# Editing an antibody Fv against 4-hydroxy-4-methyl-2-oxoglutarate aldolase

The target is 4-hydroxy-4-methyl-2-oxoglutarate aldolase, an enzyme that cleaves a carbon-carbon bond to release pyruvate. The site is mostly loops, with a hydrophobic patch beside a surface rich in arginine and lysine.

Target sequence: MAISTADLYDENRDVQVAEPVLKHFGRKTAFGGEVATVHLYEDNVLMRDKLATSGNGRVLVVDGGGSTWCALLGDRMAQRAIDHGWSGVIINGCVRDSKELAKLDVGVMALATSPRKSRKNGVGAVDVPVTMAGCLIEPGDFLYADEDGIIVSDHDLLS

Starting Fv: VH: EVQLQQSGPELVKPGASVKVSCKASGYTFEYYLMYWVKQSHGKSLEWIGYIFALFDQTSYNQKFKGKATLTVDKSSSTAFMHLNSLTSEDSAVYYCARDDRDLPFSLAYWGQGTSVTVSS VL: DIVLTQSPASLAVSLGQRATISCKASQSVDYWDDIELNWYQQKPGQPPKLLIYAASNLASAIPARFSGSGSGTDFTLNIHPVQEEDAATYYCQQDEDGKYTFGGGTKLEIK

Predicted starting complex, target first:
Amino acid sequence: MAISTADLYDENRDVQVAEPVLKHFGRKTAFGGEVATVHLYEDNVLMRDKLATSGNGRVLVVDGGGSTWCALLGDRMAQRAIDHGWSGVIINGCVRDSKELAKLDVGVMALATSPRKSRKNGVGAVDVPVTMAGCLIEPGDFLYADEDGIIVSDHDLLS
Amino acid sequence: EVQLQQSGPELVKPGASVKVSCKASGYTFEYYLMYWVKQSHGKSLEWIGYIFALFDQTSYNQKFKGKATLTVDKSSSTAFMHLNSLTSEDSAVYYCARDDRDLPFSLAYWGQGTSVTVSS
Amino acid sequence: DIVLTQSPASLAVSLGQRATISCKASQSVDYWDDIELNWYQQKPGQPPKLLIYAASNLASAIPARFSGSGSGTDFTLNIHPVQEEDAATYYCQQDEDGKYTFGGGTKLEIK
């Protein structure tokens, strides 16, 4: 599937367009699907557990509150996303293991990198509305990403 | 400098309730977990639960569900633990303690402790 | 819940000698890539003080005479050389996703 956010925008001008603050870290720079959400802060337990469920080609949107203090995802977590059929993970926060992430066939976008590990207390919520890069994103929305950015729609744009 | 200042000693009757406070300073209160820990005289430490002010989210040791209620007042950077239906087995020193961003999985900062004595 | 068993319950050590305190966990405390076992010192009338985190790392301002080792289920705190101010009770602690468990304590006395 050759996703073009520019082409999708031209055909669907009502979509939300994310502010250009997220960078690609995974090998797959064009990806999309139905959205699942997690809201957390400096603690990756809920993201870890969500990625261990069946992805079914979905994109997980993780609102980490914009904290750059620690990484929420590294190469082991990205491999978990692949193993469970997730199309990608988009993180309002940081990642680590960037050299290894670049080799993995999955979409990974984040604000930046940090070598610091997250806390592990399990705070946060799954399957709730989140805000990221100026977009309001709800479970069941559809997200498409490529080298030009991210768009969010309340319905499937490829069907 | 991180400081946790707890309320003073409590002497209470069986069946009563008590509310212990823990005023925090020297950090952004809502971004850190506040733990509560019980220590009965001559015994080890027991965690009671924690509260995360940013999400107003609590987690309790099952032993203390129904006994303890954890709350916060963000405007005063103060955590509270309410203990109900007190018995002599609730007599203990109670600590608030905070995790550390650089030392995860540990309690790096402790309050001075609050002694609760339930007279029989 | 993980149970932490400390031994001995108490020990008396002469100044300058070595104190060795054991902590055994009922299940491995190696969580992800981290060892989630910590050591605390508590003197009478004071709150606990963090000594060692992640089995072997000294907390801030802790003297190098304290050391920790171990992995899996078996952990050790060593104090060498023992000084008078080291008379205290020592606790190990683990973290299972925010559920903290403490050992029963080891009281160190100076002969």
């Amino acid at each position: 599937m050759a996703i073009s956010t520019a082409d999708l925008y031209d055909e669907n001008r009502d979509v939300q367009v994310a502010e250009p603050v997220l960078k690609h870290f995974g090998r797959k720079t064009a990806f999309g699907g139905e959205v699942a959400t997690v809201h957390l802060y400096e603690d990756n337990v809920l993201m870890r557990d969500k990625l261990a469920t069946s992805g079914n080609g979905r994109v997980l949107v993780v609102d980490g509150g914009g904290s750059t203090w620690c990484a929420l995802l590294g190469d082991r977590m990205a491999q978990r996303a692949i193993d469970h059929g997730w199309s990608g993970v988009i993180i309002n926060g940081c990642v680590r293991d960037s050299k290894e992430l670049a080799k993995l066939d999955v979409g990974v976008m984040a604000l930046a990198t940090s070598p610091r590990k997250s806390r592990k207390n399990g705070v946060g919520a799954v399957d709730v509305p989140v805000t990221m890069a100026g977009c309001l994103i709800e479970p069941g929305d559809f997200l498409y990403a490529d080298e030009d950015g991210i768009i969010v729609s309340d319905h499937d744009l490829l069907s | 400098e991180v400081q946790l200042q707890q309320s003073g000693p409590e002497l209470v009757k069986p069946g009563a309730s008590v509310k212990v406070s823990c005023k925090a300073s020297g950090y952004t209160f809502e971004y850190y977990l506040m733990y509560w820990v019980k220590q009965s005289h001559g015994k080890s430490l027991e965690w009671i639960g924690y509260i995360f002010a940013l999400f107003d989210q609590t987690s309790y040791n099952q032993k203390f569900k129904g006994k303890a209620t954890l709350t916060v007042d963000k405007s005063s950077s103060t955590a509270f633990m309410h203990l109900n239906s007190l018995t002599s087995e609730d007599s203990a020193v109670y600590y608030c303690a905070r995790d550390d961003r650089d030392l995860p999985f540990s309690l790096a900062y402790w309050g001075q402790g609050t002694s609760v004595t339930v007279s029989s | 819940d993980i149970v932490l068993t400390q031994s001995p319950a108490s020990l008396a050590v002469s100044l300058g000698q070595r104190a060795t305190i054991s902590c055994k966990a009922s299940q491995s405390v190696d969580y992800w890539d981290d060892i989630e076992l910590n050591w605390y010192q508590q003197k009478p009338g004071q709150p606990p003080k963090l000594l060692i985190y992640a089995a072997s790392n000294l907390a801030s301002a802790i003297p190098a005479r304290f050391s920790g080792s171990g992995s899996g289920t078996d952990f050790t705190l060593n104090i060498h050389p023992v000084q008078e101010e080291d008379a205290a009770t020592y606790y190990c602690q683990q973290d299972e996703d925010g559920k903290y468990t403490f050992g029963g304590g080891t009281k160190l006395e100076i002969k």

Nothing here is measured in a lab: every structure and every effect comes from a computational prediction of the interface. Binder residues are marked HC (heavy chain) or LC (light chain), unmarked residues belong to the target, and numbering is sequential along each chain. Each variant is compared with the parent, the best design so far.

## HC Asp99 to Ser, LC Asp95 to Ala

Replacing these two aspartates lowers predicted affinity. In the parent, HC Asp99 forms a salt bridge with Arg119, while LC Asp95 only grazes Asn121. Serine cannot supply the charge, so the lost bridge is the likelier cause. The variant cannot be placed reliably on the target, which leaves its new contacts unknown.

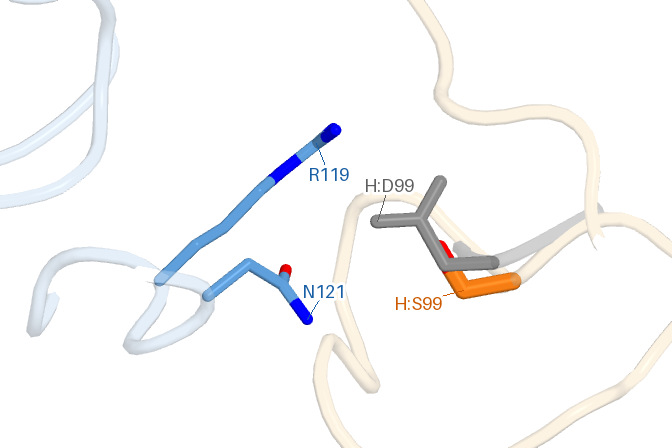
HC Asp99 to Ser near Arg119 and Asn121, with the old side chain in gray, the new one in orange and target residues in blue. Dashes in these pictures mark polar contacts in a single prediction; the text follows the consensus of the predictions, so the two can differ.

## HC Tyr31 to His, HC Tyr32 to Phe, HC Arg101 to Thr, HC Phe105 to Leu

These four edits are strongly disfavored by the calculation. The parent's HC Arg101 pairs with Glu42 and lies against Trp69, and threonine has neither its charge nor its reach. HC Tyr31 on Tyr41 and HC Phe105 on Lys120 also shrink, while HC Tyr32 has little contact to lose. No dependable complex emerges to show which change matters most.

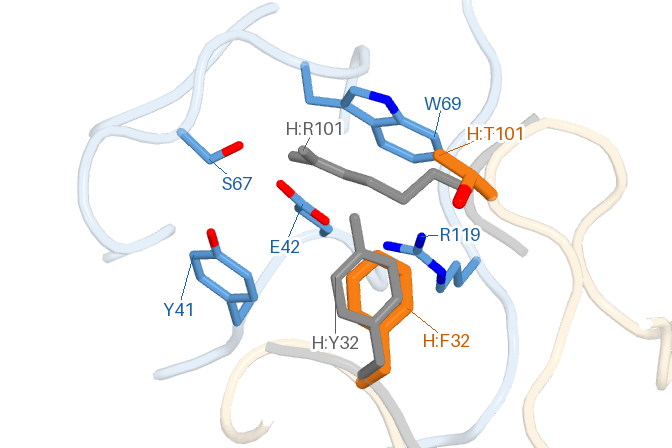
HC Arg101 to Thr and HC Tyr32 to Phe, with Tyr41, Glu42, Trp69 and Arg119.

## HC Leu54 to Pro, LC Gly98 to Ser

With this pair, the modelled interaction gets much weaker. HC Leu54 rests on Tyr41 in the parent, and LC Gly98 brushes Lys120 and Asn121. Adding proline and removing glycine both restrict the backbone, so altered loop shapes are a plausible cause, though the variant's structure is too uncertain to confirm it.

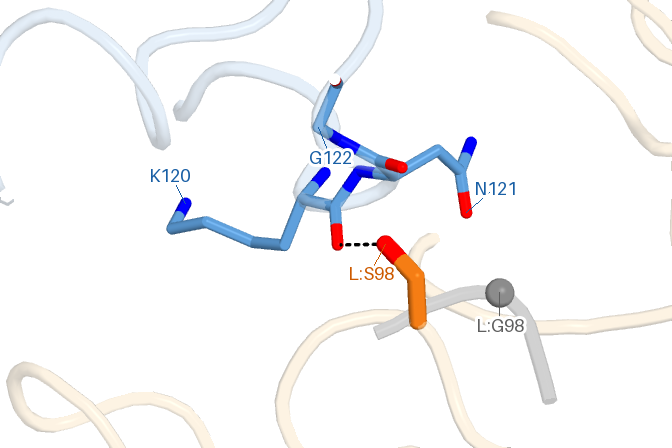
LC Gly98 to Ser beside Lys120, Asn121 and Gly122.

## HC Tyr31 to Val, HC Phe55 to Ser, HC Asp102 to Leu, HC Phe105 to Leu

Predicted affinity is lower for this combination. The parent's HC Phe55 covers a patch made of His39, Leu40, Tyr41, Val123 and Gly124, which a small polar serine is unlikely to span. The edits also remove HC Asp102's salt bridge to Arg116 and the rings at HC 31 and HC 105. Without a trustworthy placement, these losses cannot be weighed separately.

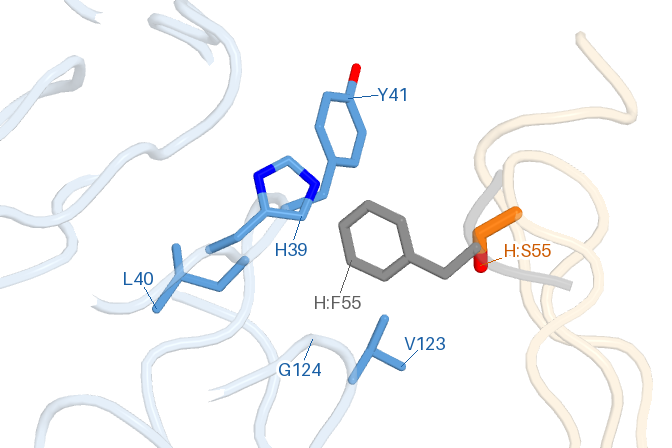
HC Phe55 to Ser against His39, Leu40, Tyr41, Val123 and Gly124.

## HC Phe52 to Lys, LC Gly98 to Pro

The calculation heavily disfavors these two edits. HC Phe52 sits against Tyr41 and Val123, where lysine would bring a charge into hydrophobic packing. Proline at LC 98 could also distort the loop beside Lys120. Both ideas rest on the parent, since the variant's own contacts are unresolved.

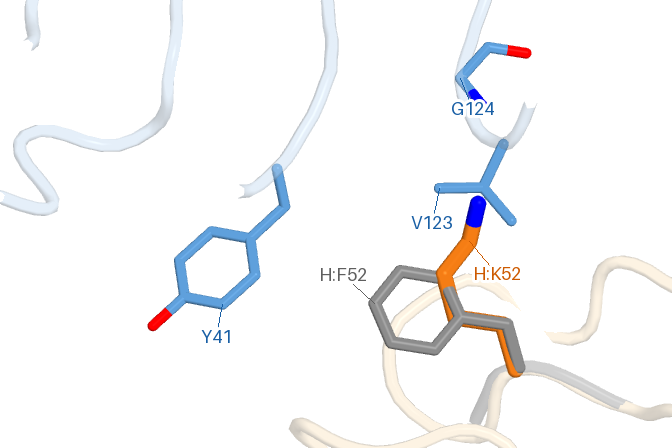
HC Phe52 to Lys near Tyr41 and Val123, with the variant overlaid on the parent's pose.

## HC Leu33 to His, HC Leu54 to Tyr, HC Asp99 to Gln, LC Asp97 to Pro

Together these edits make the modelled interaction far weaker. They remove the acids that pair with Arg119 (HC Asp99) and Arg48 (LC Asp97). They also put more polar rings in place of HC Leu33, against Asn121 and Val123, and HC Leu54, against Tyr41. Lost charge pairing probably contributes, but no clear binding mode is predicted.

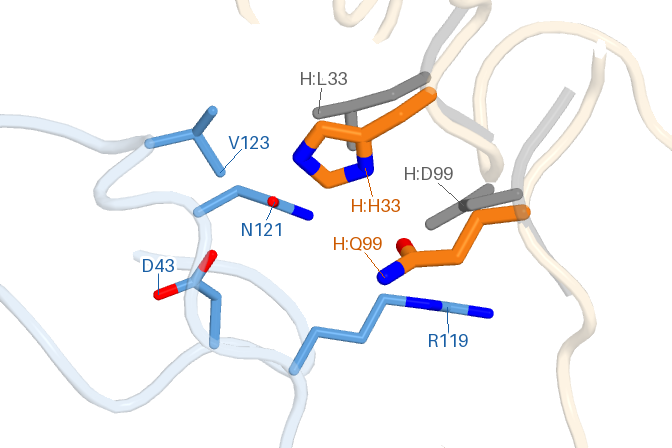
HC Leu33 to His and HC Asp99 to Gln among Asp43, Arg119, Asn121 and Val123.

## HC Tyr31 to Gly, HC Tyr32 to Phe, HC Arg101 to Ser, LC Asp33 to Arg

This variant has much lower predicted affinity. LC Asp33 pairs with Arg76 in the parent, so reversing its charge could turn attraction into repulsion. Glycine leaves no side chain to meet Tyr41, and serine cannot keep the salt bridge to Glu42. Any of these might explain why the Fv has no well-defined position.

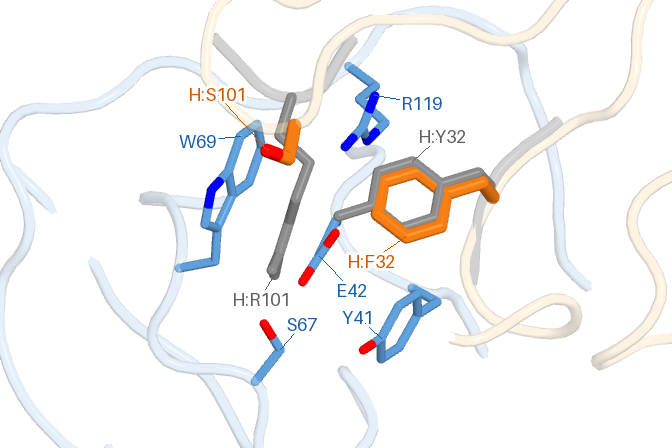
HC Arg101 to Ser and HC Tyr32 to Phe, with Tyr41, Glu42, Trp69 and Arg119.

## HC Tyr50 to His, HC Phe55 to Asp

The pair is strongly disfavored by the calculation. HC Tyr50 hydrogen bonds to the backbone of Asn121 and leans on Val123, and the shorter histidine may not reach. Aspartate at HC 55 would have to shed water to sit on the largely nonpolar patch. The new geometry is uncertain, so both points are inferences.

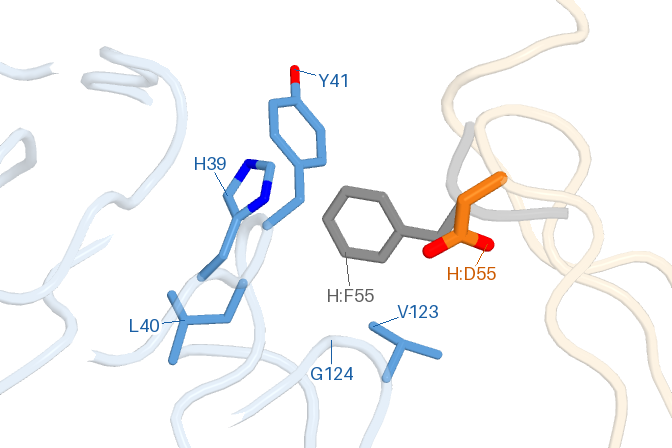
HC Phe55 to Asp by His39, Tyr41 and Val123, with the variant superimposed on the parent's pose.

## HC Asp99 to Glu, HC Phe105 to Trp

With these two edits, the modelled interaction gets stronger. HC Glu99 keeps the salt bridge to Arg119, and its extra methylene may let the charges meet more comfortably. HC Trp105 only skims Lys120, where phenylalanine packs properly, so the contacts do not readily explain the gain. Both edits carry forward into the new parent.

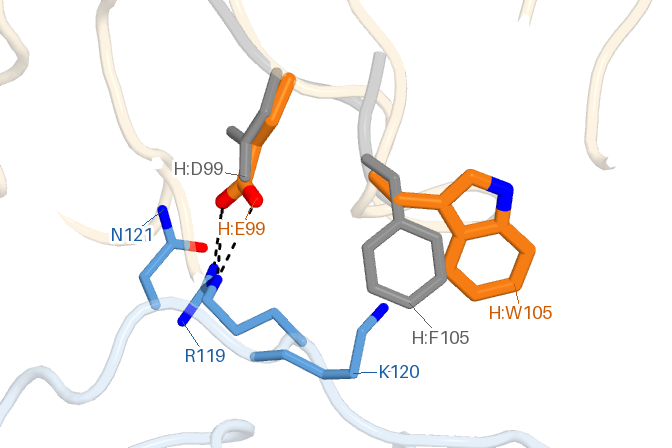
HC Asp99 to Glu and HC Phe105 to Trp beside Arg119, Lys120 and Asn121.

## HC Phe55 to Tyr, LC Asp34 to Val

Predicted affinity is far lower with this pair. LC Asp34 lies along Lys117 and forms a salt bridge that valine cannot make. Tyrosine keeps the ring at HC 55 but adds a hydroxyl the patch may not accommodate. With no reliable complex and a charge lost alongside it, tyrosine itself cannot be judged.

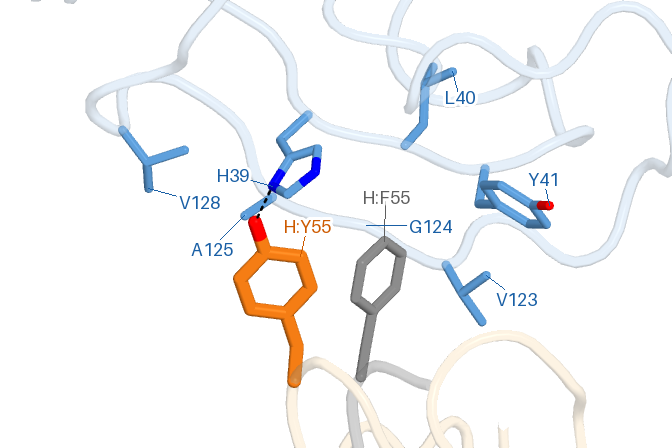
HC Phe55 to Tyr with His39, Leu40, Tyr41, Val123 and Gly124.

## HC Tyr50 to Val, HC Phe52 to Leu

Trading both rings for aliphatic side chains makes the modelled interaction much weaker. Valine lacks the hydroxyl that bonds to the Asn121 backbone, and leucine offers less flat surface to Tyr41 and Val123. The new contacts are undetermined, but hydrophobicity alone seems insufficient for this pair of positions.

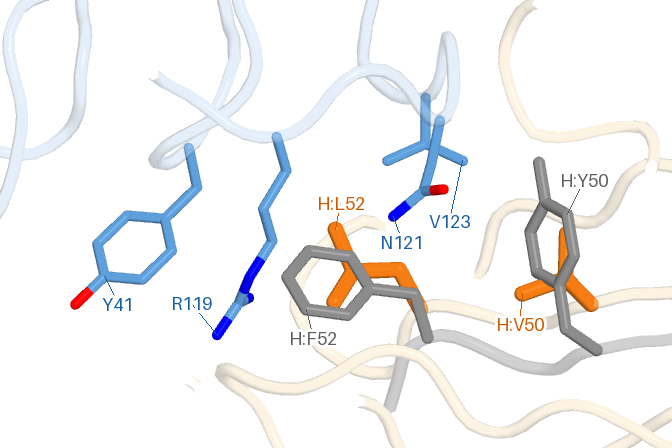
HC Tyr50 to Val and HC Phe52 to Leu near Tyr41, Arg119, Asn121 and Val123.

## HC Tyr50 to Asn, HC Phe55 to Ile, HC Trp105 to Leu, LC Asp34 to Trp

The calculation disfavors this set by a wide margin. It shortens the side chain that reaches Asn121, takes the ring off the hydrophobic patch and removes the acid facing Lys117. HC Trp105 hardly meets Lys120 in the parent, so its replacement is the hardest to interpret. The variant has no settled orientation on the target.

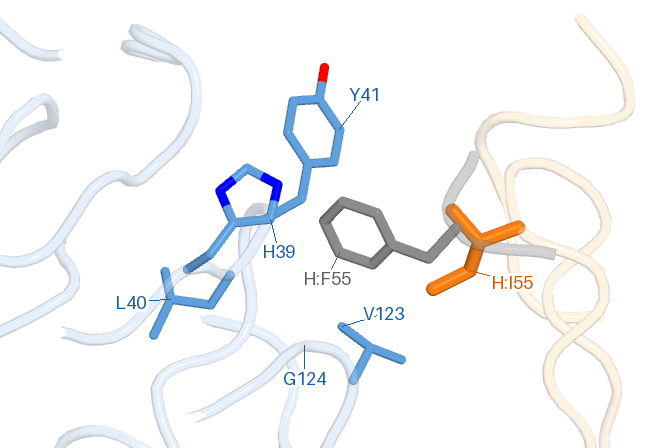
HC Phe55 to Ile facing His39, Leu40, Tyr41, Val123 and Gly124.

## HC Tyr31 to Leu, HC Leu33 to Val, LC Tyr31 to Leu, LC Glu36 to Phe

Predicted affinity is much higher with these four edits. LC Phe36 packs against Lys120, which the glutamate only grazes, plausibly because a ring suits the hydrocarbon stem of lysine. LC Leu31 rests on Arg48, replacing tyrosine's hydrogen bond to that residue and its contact with Lys120.

HC Leu31 stays on Tyr41 but loses a backbone hydrogen bond to Arg119, and HC Val33 keeps Asn121 while releasing Arg119. Elsewhere, HC Tyr32 now meets Arg119, HC Glu99 hydrogen bonds to Asn121, and LC Asp97 contacts Val45. This suggests a better overall fit that cannot be credited to one edit. All four carry forward.

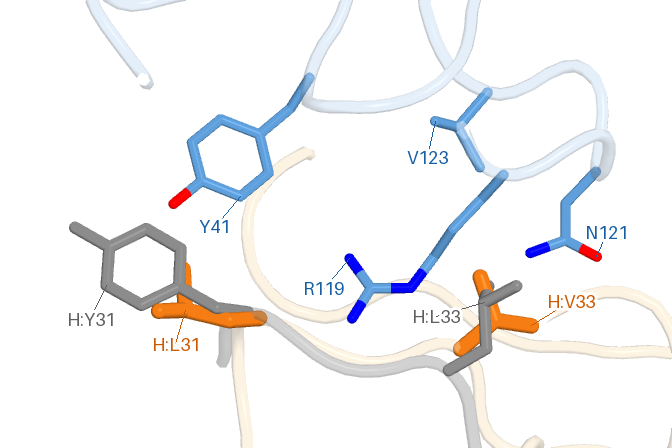
HC Tyr31 to Leu and HC Leu33 to Val with Tyr41, Arg119, Asn121 and Val123.

## HC Phe52 to Gln, LC Leu31 to Ala

These edits leave the modelled interaction far weaker. Glutamine puts a polar amide where the ring meets Tyr41 and Val123, and alanine is probably too short to keep leucine's contact with Arg48. Packing likely suffers on both chains, although the complex is too poorly defined to show it.

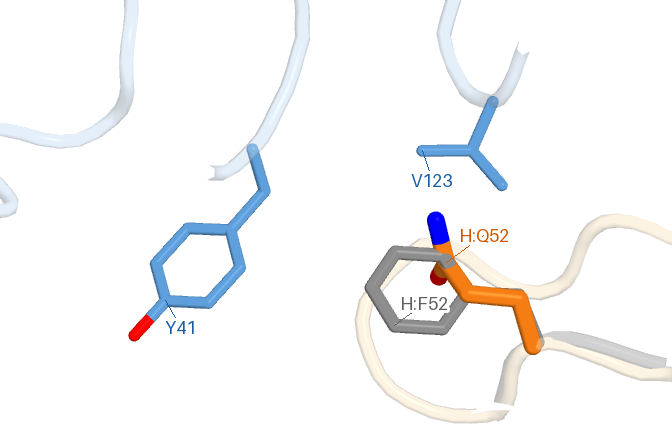
HC Phe52 to Gln beside Tyr41 and Val123, with the variant laid over the parent's pose.

## HC Tyr35 to Val, HC Phe55 to Gly

This pair is heavily disfavored by the calculation. The parent's HC Tyr35 both touches and hydrogen bonds to Asn121, and valine has no hydroxyl to offer. Glycine removes the whole side chain covering the patch around Tyr41 and Val123. Either loss could account for the lack of a convincing placement.

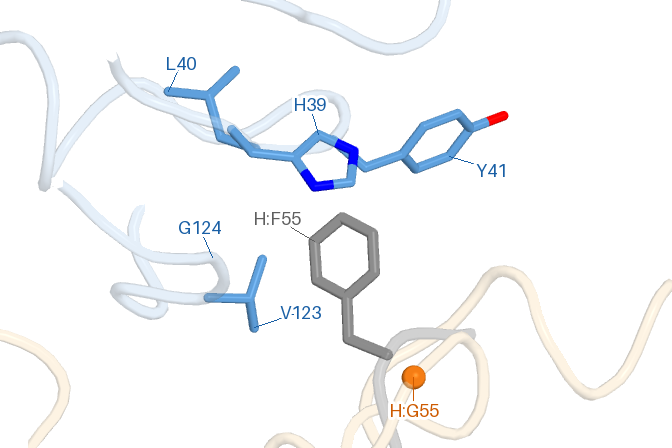
HC Phe55 to Gly opposite His39, Leu40, Tyr41, Val123 and Gly124.

## HC Phe55 to Asn, HC Asp102 to Gln

With these two amides, predicted affinity is much lower. HC Asp102 is only marginally in contact with Arg116 in this parent, whereas HC Phe55 still spans its whole patch. That points toward the lost ring, though removing a negative charge may also matter and the variant's contacts cannot be read.

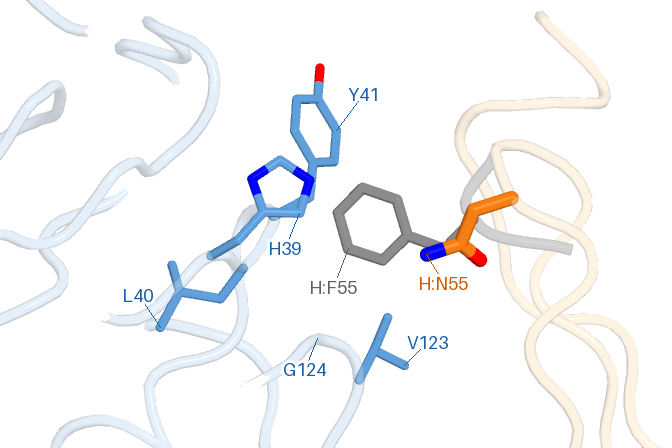
HC Phe55 to Asn next to His39, Leu40, Tyr41, Val123 and Gly124.

## HC Pro104 to Asn, LC Asp30 to Glu

The calculation favors this pair. HC Pro104 lies against Arg119 in the parent, yet asparagine makes no consistent target contact, and neither does either acid at LC 30. The effect therefore looks indirect, perhaps a resettling of CDR-H3 without its proline.

Arg119 regains the backbone hydrogen bond with HC Leu31 and picks up packing from HC Val33 and HC Phe52, while losing HC Tyr32. Asn121 loses its contact with HC Val33 and its hydrogen bond to HC Glu99. Both edits are kept.

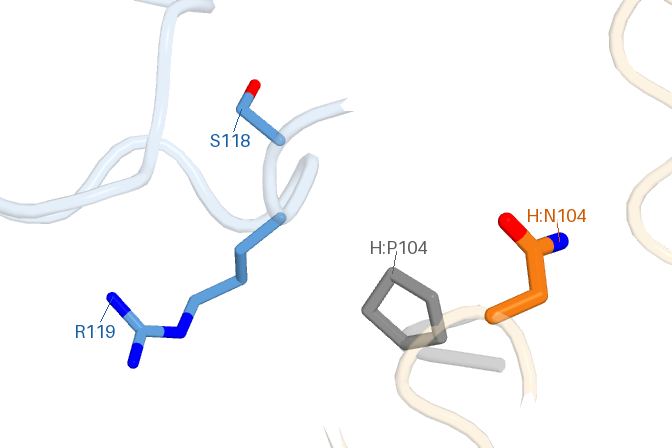
HC Pro104 to Asn near Ser118 and Arg119.

## The resulting design

The last variant is the best overall, with much higher predicted affinity than the start. Its heavy chain carries HC Tyr31 to Leu, HC Leu33 to Val, HC Asp99 to Glu, HC Pro104 to Asn and HC Phe105 to Trp. Its light chain carries LC Asp30 to Glu, LC Tyr31 to Leu and LC Glu36 to Phe.

Final Fv: VH: EVQLQQSGPELVKPGASVKVSCKASGYTFELYVMYWVKQSHGKSLEWIGYIFALFDQTSYNQKFKGKATLTVDKSSSTAFMHLNSLTSEDSAVYYCAREDRDLNWSLAYWGQGTSVTVSS VL: DIVLTQSPASLAVSLGQRATISCKASQSVELWDDIFLNWYQQKPGQPPKLLIYAASNLASAIPARFSGSGSGTDFTLNIHPVQEEDAATYYCQQDEDGKYTFGGGTKLEIK

The interface is predicted with confidence. HC Trp105, peripheral when introduced, here packs against Glu42, Trp69, Ser118 and Arg119 and hydrogen bonds to the backbone of Lys117 and Ser118.

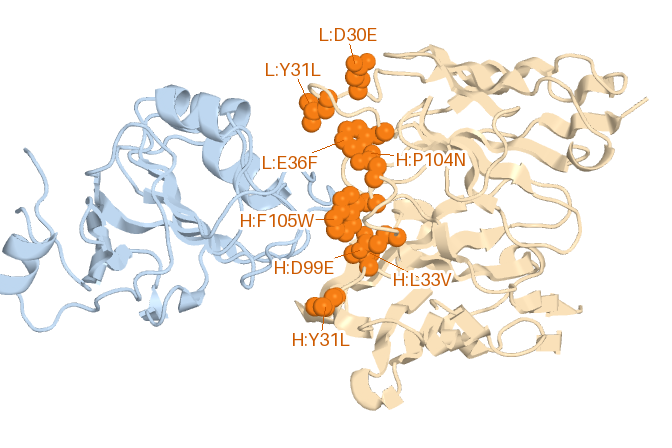
The whole final complex, with the target in pale blue, the binder in pale orange and side chains that differ from the start as orange spheres.

## What this target wants from a binder

Every variant combines edits, so preferences at single positions are inferred. The predictions favor phenylalanines at HC 52 and HC 55 over the Tyr41 and Val123 patch, with leucines at HC 31 and HC 54 also meeting Tyr41. Tyrosines at HC 35 and HC 50 supply hydrogen bonds to Asn121.

On the basic surface, they favor acids: HC Glu99 for Arg119, LC Asp33 for Arg76, LC Asp34 for Lys117 and LC Asp97 for Arg48. HC Arg101 answers the acidic Glu42. Not every lysine calls for an acid, however, since Lys120 takes packing from LC Phe36 and a backbone hydrogen bond with LC Gly98. Tryptophans at HC 105 and LC 32 add broad packing, the latter against Arg76, Met77 and Arg80.

The predictions disfavor variants that shrink the CDR-H2 aromatics or make them polar, neutralize or reverse the paired charges, replace LC Gly98, or put new prolines into the contacting loops. The favored variants keep that core chemistry and adjust side-chain length and packing around it.